Biochemist: A tryptophan flanked by arginines marks this site on a thioredoxin-like fold domain-containing protein from Aeropyrum.

The target is: MVEATIYVGIDWRGRLAERVVREAAAILAREYGVPLEVSVVEIPSDSRESESRGLPVLMVDGIVVAEGRVPSIEEVVDGVFKMLEAARGVGPAGFPVFDDGVWDVVEEAIA

The starting nanobody is: EVQLVESGGGLVQAGGSLRLSCVASGIISKYDPMAWYRQPPGNERDWVATIAGTITLYADSVKGRFTVSRDNAKNTLYLQMNSLEPEDTATYYCWDEKRGIWGQGTLVTVSS

In silico complex, binder last:
């Protein structure tokens, strides 16, 4: 079971990050039949403190996928498939791609 | 790479409306979080509104008066500002969260 843990402050980034991860989880379950366990860890920090602490931080199976910014839905989904590929030695055929431009950015961020 | 250019600022009377635009020079996914910030004269930049996909979030000070939206075909982010108040006077900036890029800003002045 792949787990996503997202550490969030009490600001707009934290609110958006939680919704993004949960929407990504819904897409993974609905479109791909892949369950994602989501843990949200709220840290009581305002916007400025959260920025200086590098929040939000998204981890997927202990690997940092994004920090100091809200991840995109595509980044969460691709992070999960990357971990599924690593765990099984042979990943699922074809990673999800939302748009050509998004794919290029995601590949560089993960590679 | 991607550049952001804001427009639509100007002088408006209190109670009036303006629509700000932010045009991106490169392709931005509709799922990429984009935000509006504003910097009142002599103050720090403050968050105003955010959009990612269908998710929108607003600062309490602008809820019900401002609406963020985007037109993905035009690579454009909008901020519709209604019921403007003098305290809305600021330079408004577009922000691309994924890429960490600011626009140059557009000045909004609300006179009483």
């Amino acid at each position: 079971m792949v787990e996503a843990t997202i550490y969030v402050g009490i600001d707009w980034r934290g609110r958006l990050a939680e919704r993004v991860v949960r929407e990504a989880a819904a897409i993974l379950a609905r479109e791909y039949g892949v369950p994602l366990e989501v843990s949200v860890v709220e840290i009581p920090s305002d916007s400025r403190e959260s920025e200086s602490r590098g929040l939000p931080v998204l981890m997927v199976d202990g690997i940092v996928v994004a920090e100091g910014r809200v991840p995109s839905i595509e980044e969460v989904v691709d992070g999960v498939f990357k971990m599924l590929e690593a765990a099984r030695g042979v990943g699922p055929a074809g990673f999800p791609v939302f748009d050509d431009g998004v794919w290029d950015v995601v590949e560089e961020a993960i590679a | 790479e991607v550049q952001l250019v804001e427009s639509g600022g100007g002088l408006v009377q209190a109670g009036g409306s303006l629509r700000l635009s932010c045009v991106a020079s490169g392709i931005i996914s509709k799922y990429d979080p984009m935000a509006w910030y504003r910097q009142p004269p002599g103050n720090e930049r403050d968050w105003v509104a955010t959009i990612a996909g269908t998710i929108t979030l607003y600062a309490d000070s602008v809820k019900g008066r401002f609406t963020v939206s985007r037109d993905n075909a035009k690579n454009t982010l909008y901020l519709q500002m209604n019921s403007l108040e003098p305290e809305d006077t600021a330079t408004y900036y577009c922000w691309d969260e994924k890429r960490g890029i600011w626009g140059q800003g557009t000045l909004v002045t609300v006179s009483s």

How do they meet?

Structural biologist: Numbering each chain sequentially, binder A35, Y37, W47 and T50 surround that tryptophan, target W12. CDR2 covers target L16, and CDR3 reaches target R13. Every structure and outcome here is a model's prediction, plausible but never measured.

Biochemist: With that design as the baseline, what does I55F do?

Structural biologist: Its predicted effect is strongly negative. In CDR2, I55 rests against target L16 and R19, and with phenylalanine no reliable complex emerges. The rigid ring may fit poorly there.

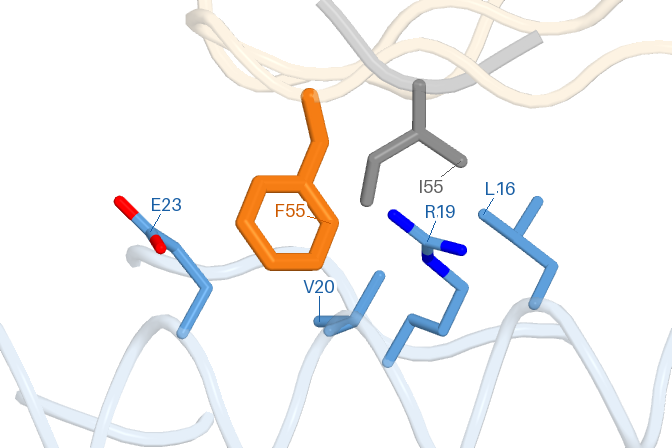
I55F is shown near target L16 and R19, with the old side chain gray, the new one orange and target residues blue. Throughout, dashed lines are the polar contacts of just the one model drawn; only those that persist from model to model count as bonds in the text.

Biochemist: What about Y31F+A35S, in CDR1?

Structural biologist: The predicted effect is neutral. F31 lies against target I73 and E74, which tyrosine only grazes. Meanwhile, S35 keeps little of alanine's contact with target W12, and binder Y37 loses its hydrogen bond to that tryptophan. Gains and losses may cancel.

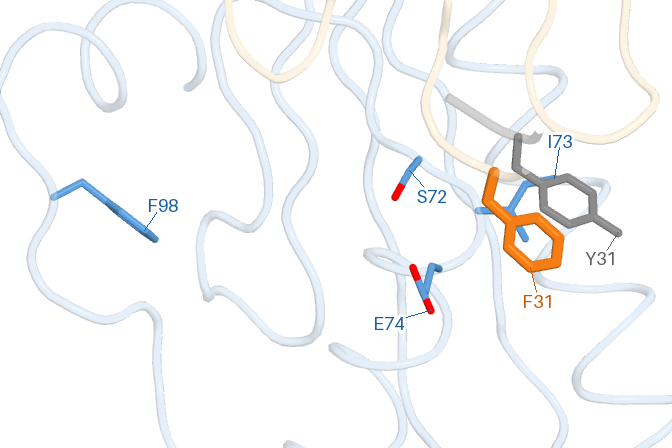
Y31F is shown beside target S72, I73 and E74.

Biochemist: And P33R+K98R?

Structural biologist: This mutant has a large negative predicted effect and no dependable pose. P33 in CDR1 sits on target L16 and V70, whereas K98 in CDR3 hardly reaches the target. Arginine probably suits proline's hydrophobic spot badly, though neither swap is isolated.

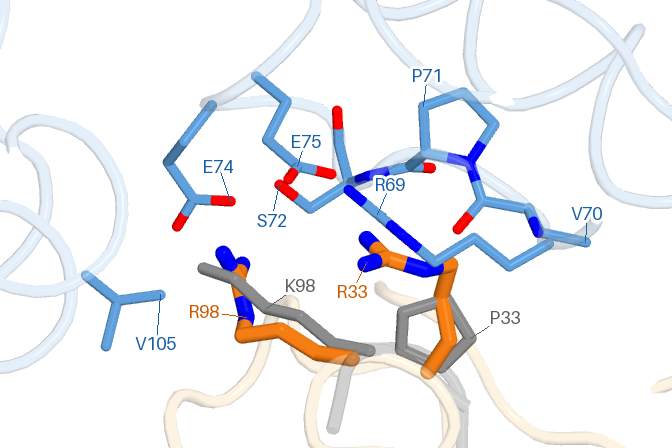
P33R+K98R is overlaid on the baseline pose near target R69, V70 and E75.

Biochemist: How does A35W fare?

Structural biologist: The prediction is sharply negative. Alanine tucks against target W12, and the mutant cannot be placed with confidence. There is probably no room for a second indole ring.

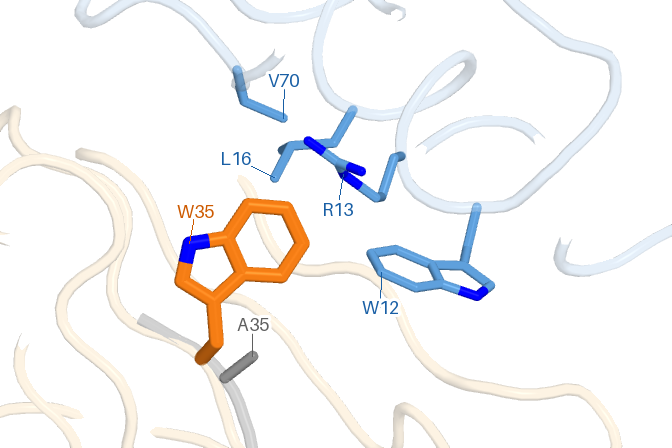
A35W appears with target W12, R13 and L16.

Biochemist: What happens with I55M+L57Y, in CDR2?

Structural biologist: Essentially no change is predicted. M55 retains isoleucine's contacts with target L16 and R19, and Y57 retains leucine's with target W12, R15 and L16. Flexible methionine may adapt where phenylalanine cannot. The baseline stays.

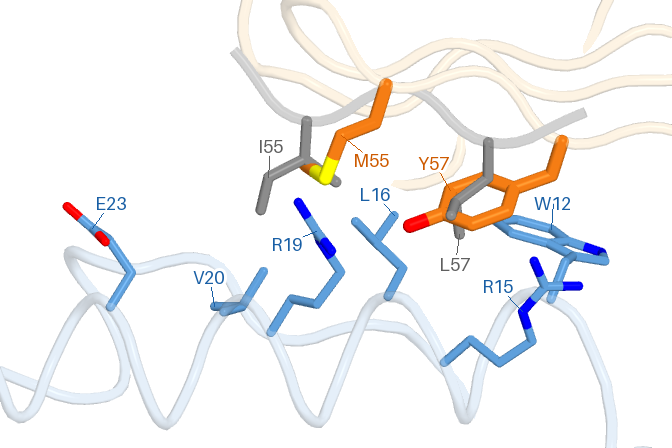
I55M+L57Y is drawn with target W12, R15, L16 and R19.

Biochemist: And T50V+W95R?

Structural biologist: The predicted effect is neutral, so neither is kept. V50 in CDR2 adds target L16 to threonine's contact with target W12. In CDR3, R95 brings a like charge near target R13, which W95 only brushes, and binder Y37 moves its hydrogen bond from target W12 to R13. Extra packing might offset the repulsion.

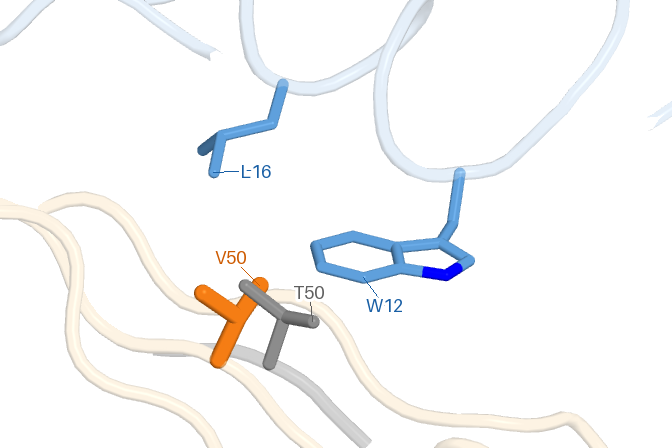
T50V is shown with target W12 and L16.

Biochemist: What does E97V do?

Structural biologist: It is strongly negative in the prediction. E97 in CDR3 forms a salt bridge with target R13 and a hydrogen bond to the backbone of target V70. Valine's side chain can make neither, which likely explains why no convincing pose remains.

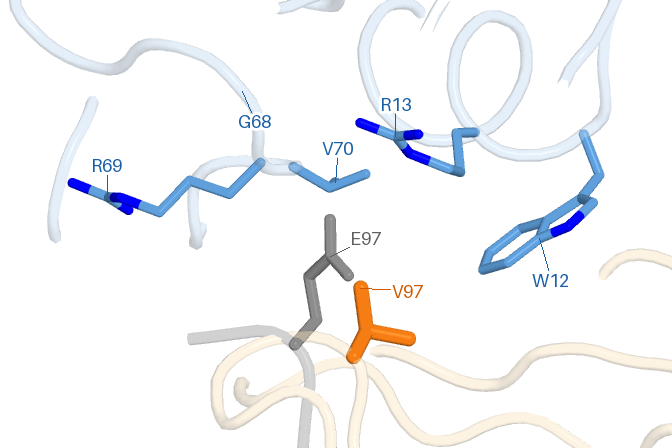
E97V appears beside target R13, R69 and V70.

Biochemist: And W95F?

Structural biologist: The predicted effect is very negative, leaving the binding mode uncertain. The contacts don't explain this: W95 scarcely meets target R13, and arginine is tolerated here alongside T50V.

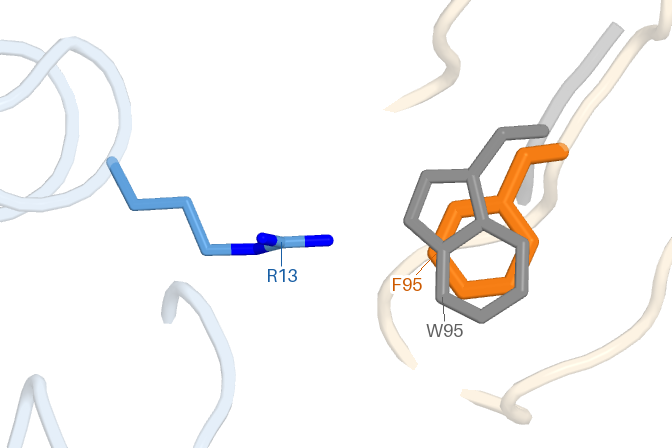
W95F is drawn near target R13.

Biochemist: How about T50R?

Structural biologist: A large negative effect is predicted. Threonine fits against target W12, while arginine yields no trustworthy complex. Since valine, about threonine's size, is tolerated in its paired mutant, length or charge is the likely problem.

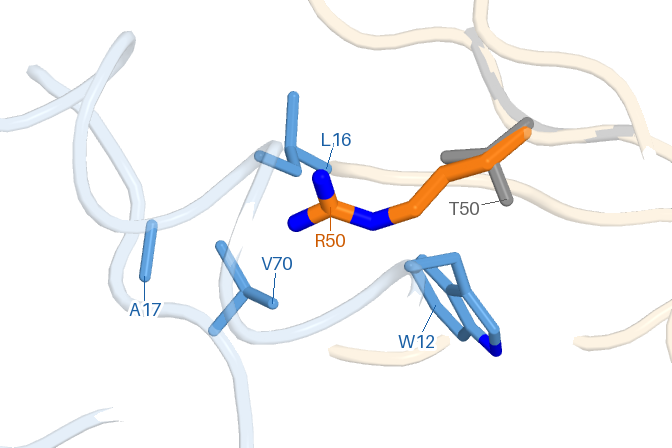
T50R is overlaid on the baseline pose near target W12, L16 and V70.

Biochemist: What comes of Y31K+L57D?

Structural biologist: The predicted effect is positive, and this becomes the baseline. D57 trades leucine's packing against target W12, R15 and L16 for a salt bridge with that arginine. K31 gives up tyrosine's glancing contacts and finds no lasting partner, although its charge might suit nearby target E74. Either swap could be responsible.

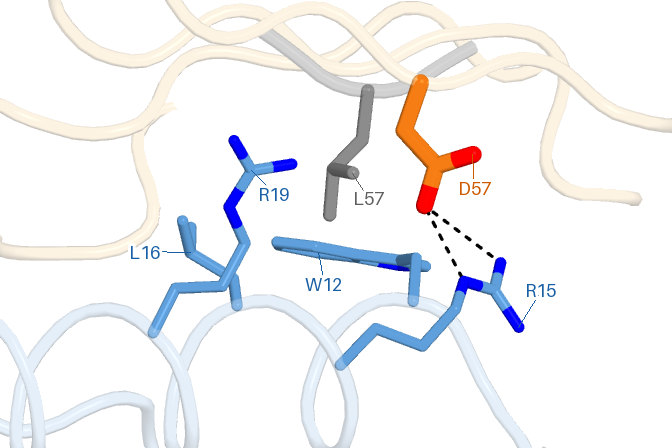
L57D is shown with target W12, R15 and L16.

Biochemist: From there, what about P33L+D57E?

Structural biologist: That pair is predicted to be strongly negative, with no settled pose. Leucine replaces the compact proline ring on target L16, and glutamate lengthens the acid that pairs with target R15. Both mutants lacking P33 fare badly, suggesting that it matters, but each carries another swap.

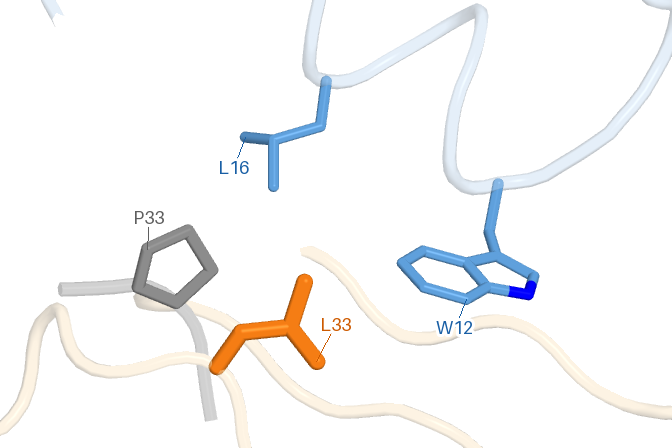
P33L appears with target W12 and L16.

Biochemist: And G53Y+E97D?

Structural biologist: Here the predicted effect is positive, and both join the baseline. Where glycine has no stable contact, Y53 in CDR2 lies against target I73 and I110 and hydrogen-bonds to the former's backbone. The shorter D97 keeps the salt bridge with target R13 but loses the bond to target V70. The pose shifts, bringing binder P33 onto target W12 and V70 and letting the backbone of binder T56 hydrogen-bond to target R19.

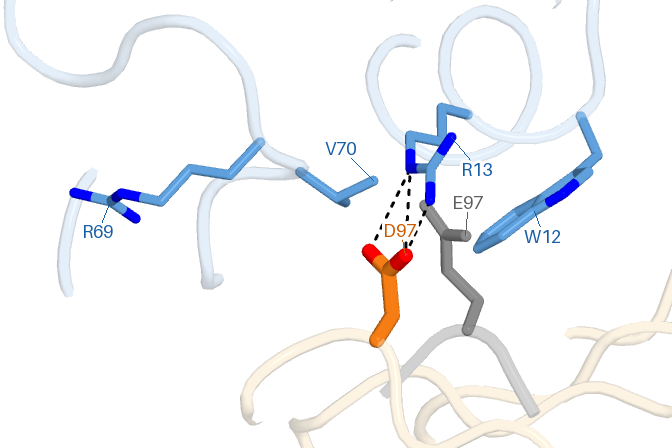
E97D is drawn with target W12, R13, R69 and V70.

Biochemist: What does T56Y+D97G do?

Structural biologist: Its predicted effect is heavily negative, and the complex becomes uncertain. Glycine removes the acid facing target R13. T56 in CDR2 meets target R19 through its backbone, which tyrosine could also offer, but neither swap is isolated.

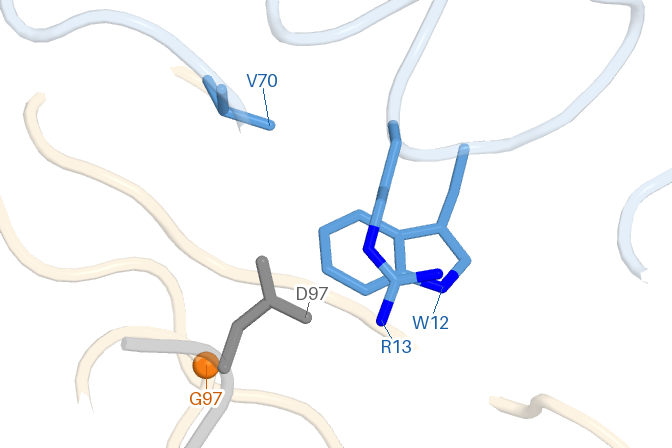
D97G is overlaid on the baseline pose near target W12, R13 and V70.

Biochemist: And Y53L?

Structural biologist: The prediction is negative. Leucine loses both the packing against target I73 and I110 and the backbone hydrogen bond. This lone swap suggests that hydrophobicity is insufficient without tyrosine's reach and hydroxyl.

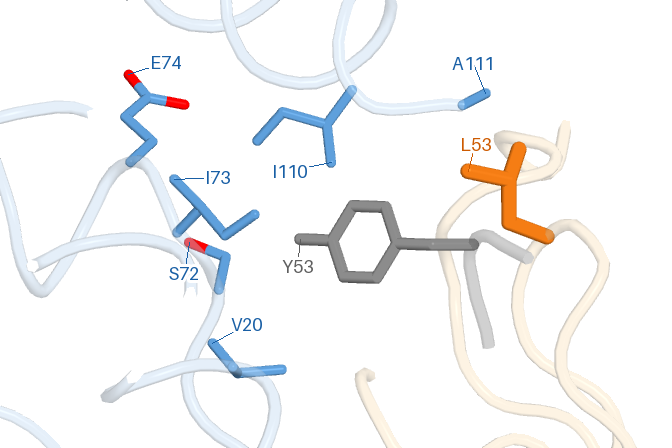
Y53L is shown near target I73, E74 and I110.

Biochemist: What happens with A35V+T56W?

Structural biologist: The predicted effect is strongly negative, and no reliable pose emerges. A35 now only grazes target W12, and the backbone of T56 hydrogen-bonds to target R19. Both swaps add bulk, and either might disturb the fit.

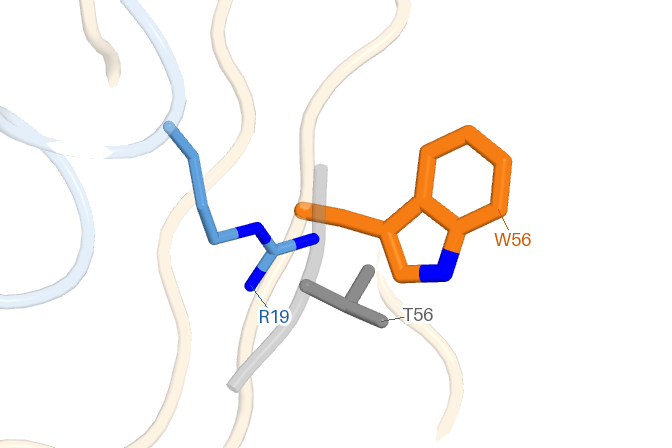
T56W is drawn near target R19.

Biochemist: How does K30N+I55D fare?

Structural biologist: A negative effect is predicted. In CDR1, N30 loses lysine's contact with target E107. D55 gains a salt bridge with target R19 but gives up isoleucine's packing on target L16 and R19. The new ion pair apparently cannot repay the combined losses.

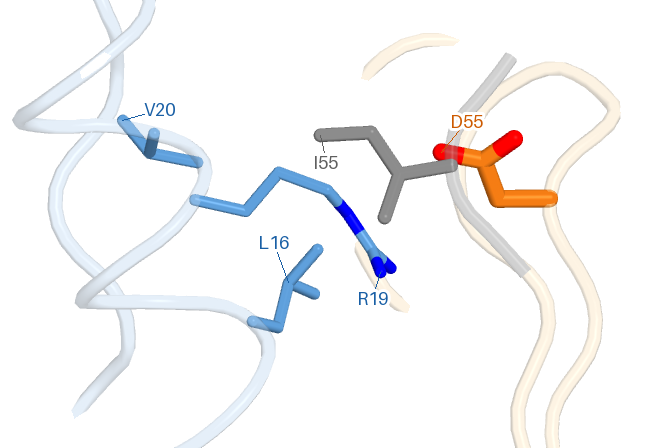
I55D appears beside target L16, R19 and V20.

Biochemist: What about D57L?

Structural biologist: The predicted effect is positive, so leucine returns to the baseline. It exchanges the salt bridge for packing against target R15 and L16, while binder T56 loses its bond to target R19. Nonpolar cover seems worth more here than charge pairing. The earlier gain may therefore come from Y31K, though the pose has since shifted.

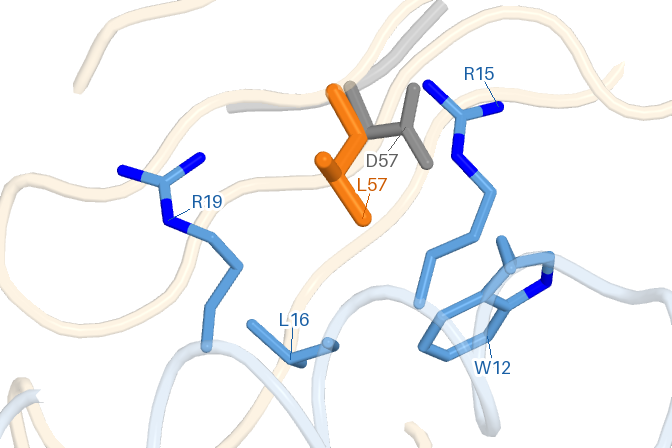
D57L is drawn with target W12, R15, L16 and R19.

Biochemist: And D97R?

Structural biologist: It has a strongly negative predicted effect. Aspartate touches target W12 and pairs with target R13, whereas arginine gives no credible pose, probably because positive charges would face each other.

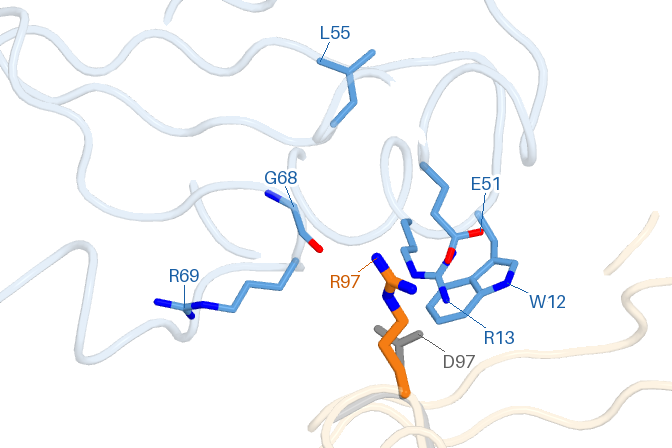
D97R is overlaid on the baseline pose near target W12, R13 and R69.

Biochemist: Which design comes out best?

Structural biologist: The one carrying Y31K+G53Y+E97D, which is predicted to be far better than the start and has a confidently modelled interface.

Its sequence is: EVQLVESGGGLVQAGGSLRLSCVASGIISKKDPMAWYRQPPGNERDWVATIAYTITLYADSVKGRFTVSRDNAKNTLYLQMNSLEPEDTATYYCWDDKRGIWGQGTLVTVSS

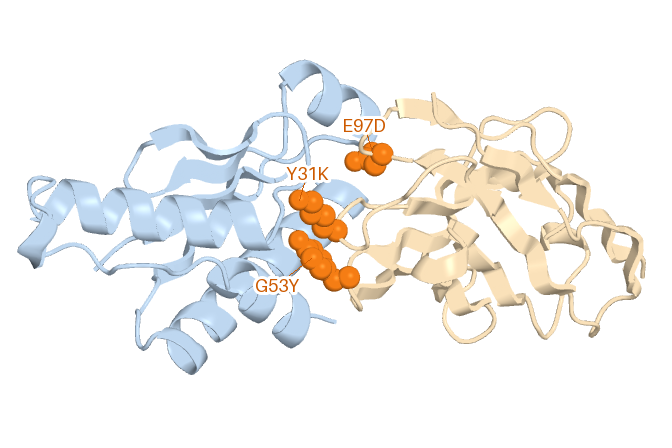
The whole final complex shows the target pale blue, the binder pale orange and the side chains that differ from the start as orange spheres.

Biochemist: So what does this target want from a binder?

Structural biologist: The predictions favor an acid at binder position 97, facing target R13. Around target W12, they favor binder W47, a hydrogen-bonding Y37 and compact residues at 33, 35 and 50. Aliphatic I55 and L57 cover target L16 and its neighboring arginines. Y53 extends the interface to target V20, I73 and I110, with hydrogen bonds to target E74 and the I73 backbone, while binder K30 reaches target E107.

They disfavor losing the acid at 97, bulk at 35, arginine at 50, leucine at 53 and phenylalanine at 55 or 95. Replacing P33 also looks risky, and along target L16 the predictions favor keeping hydrophobic packing over trading it for salt bridges.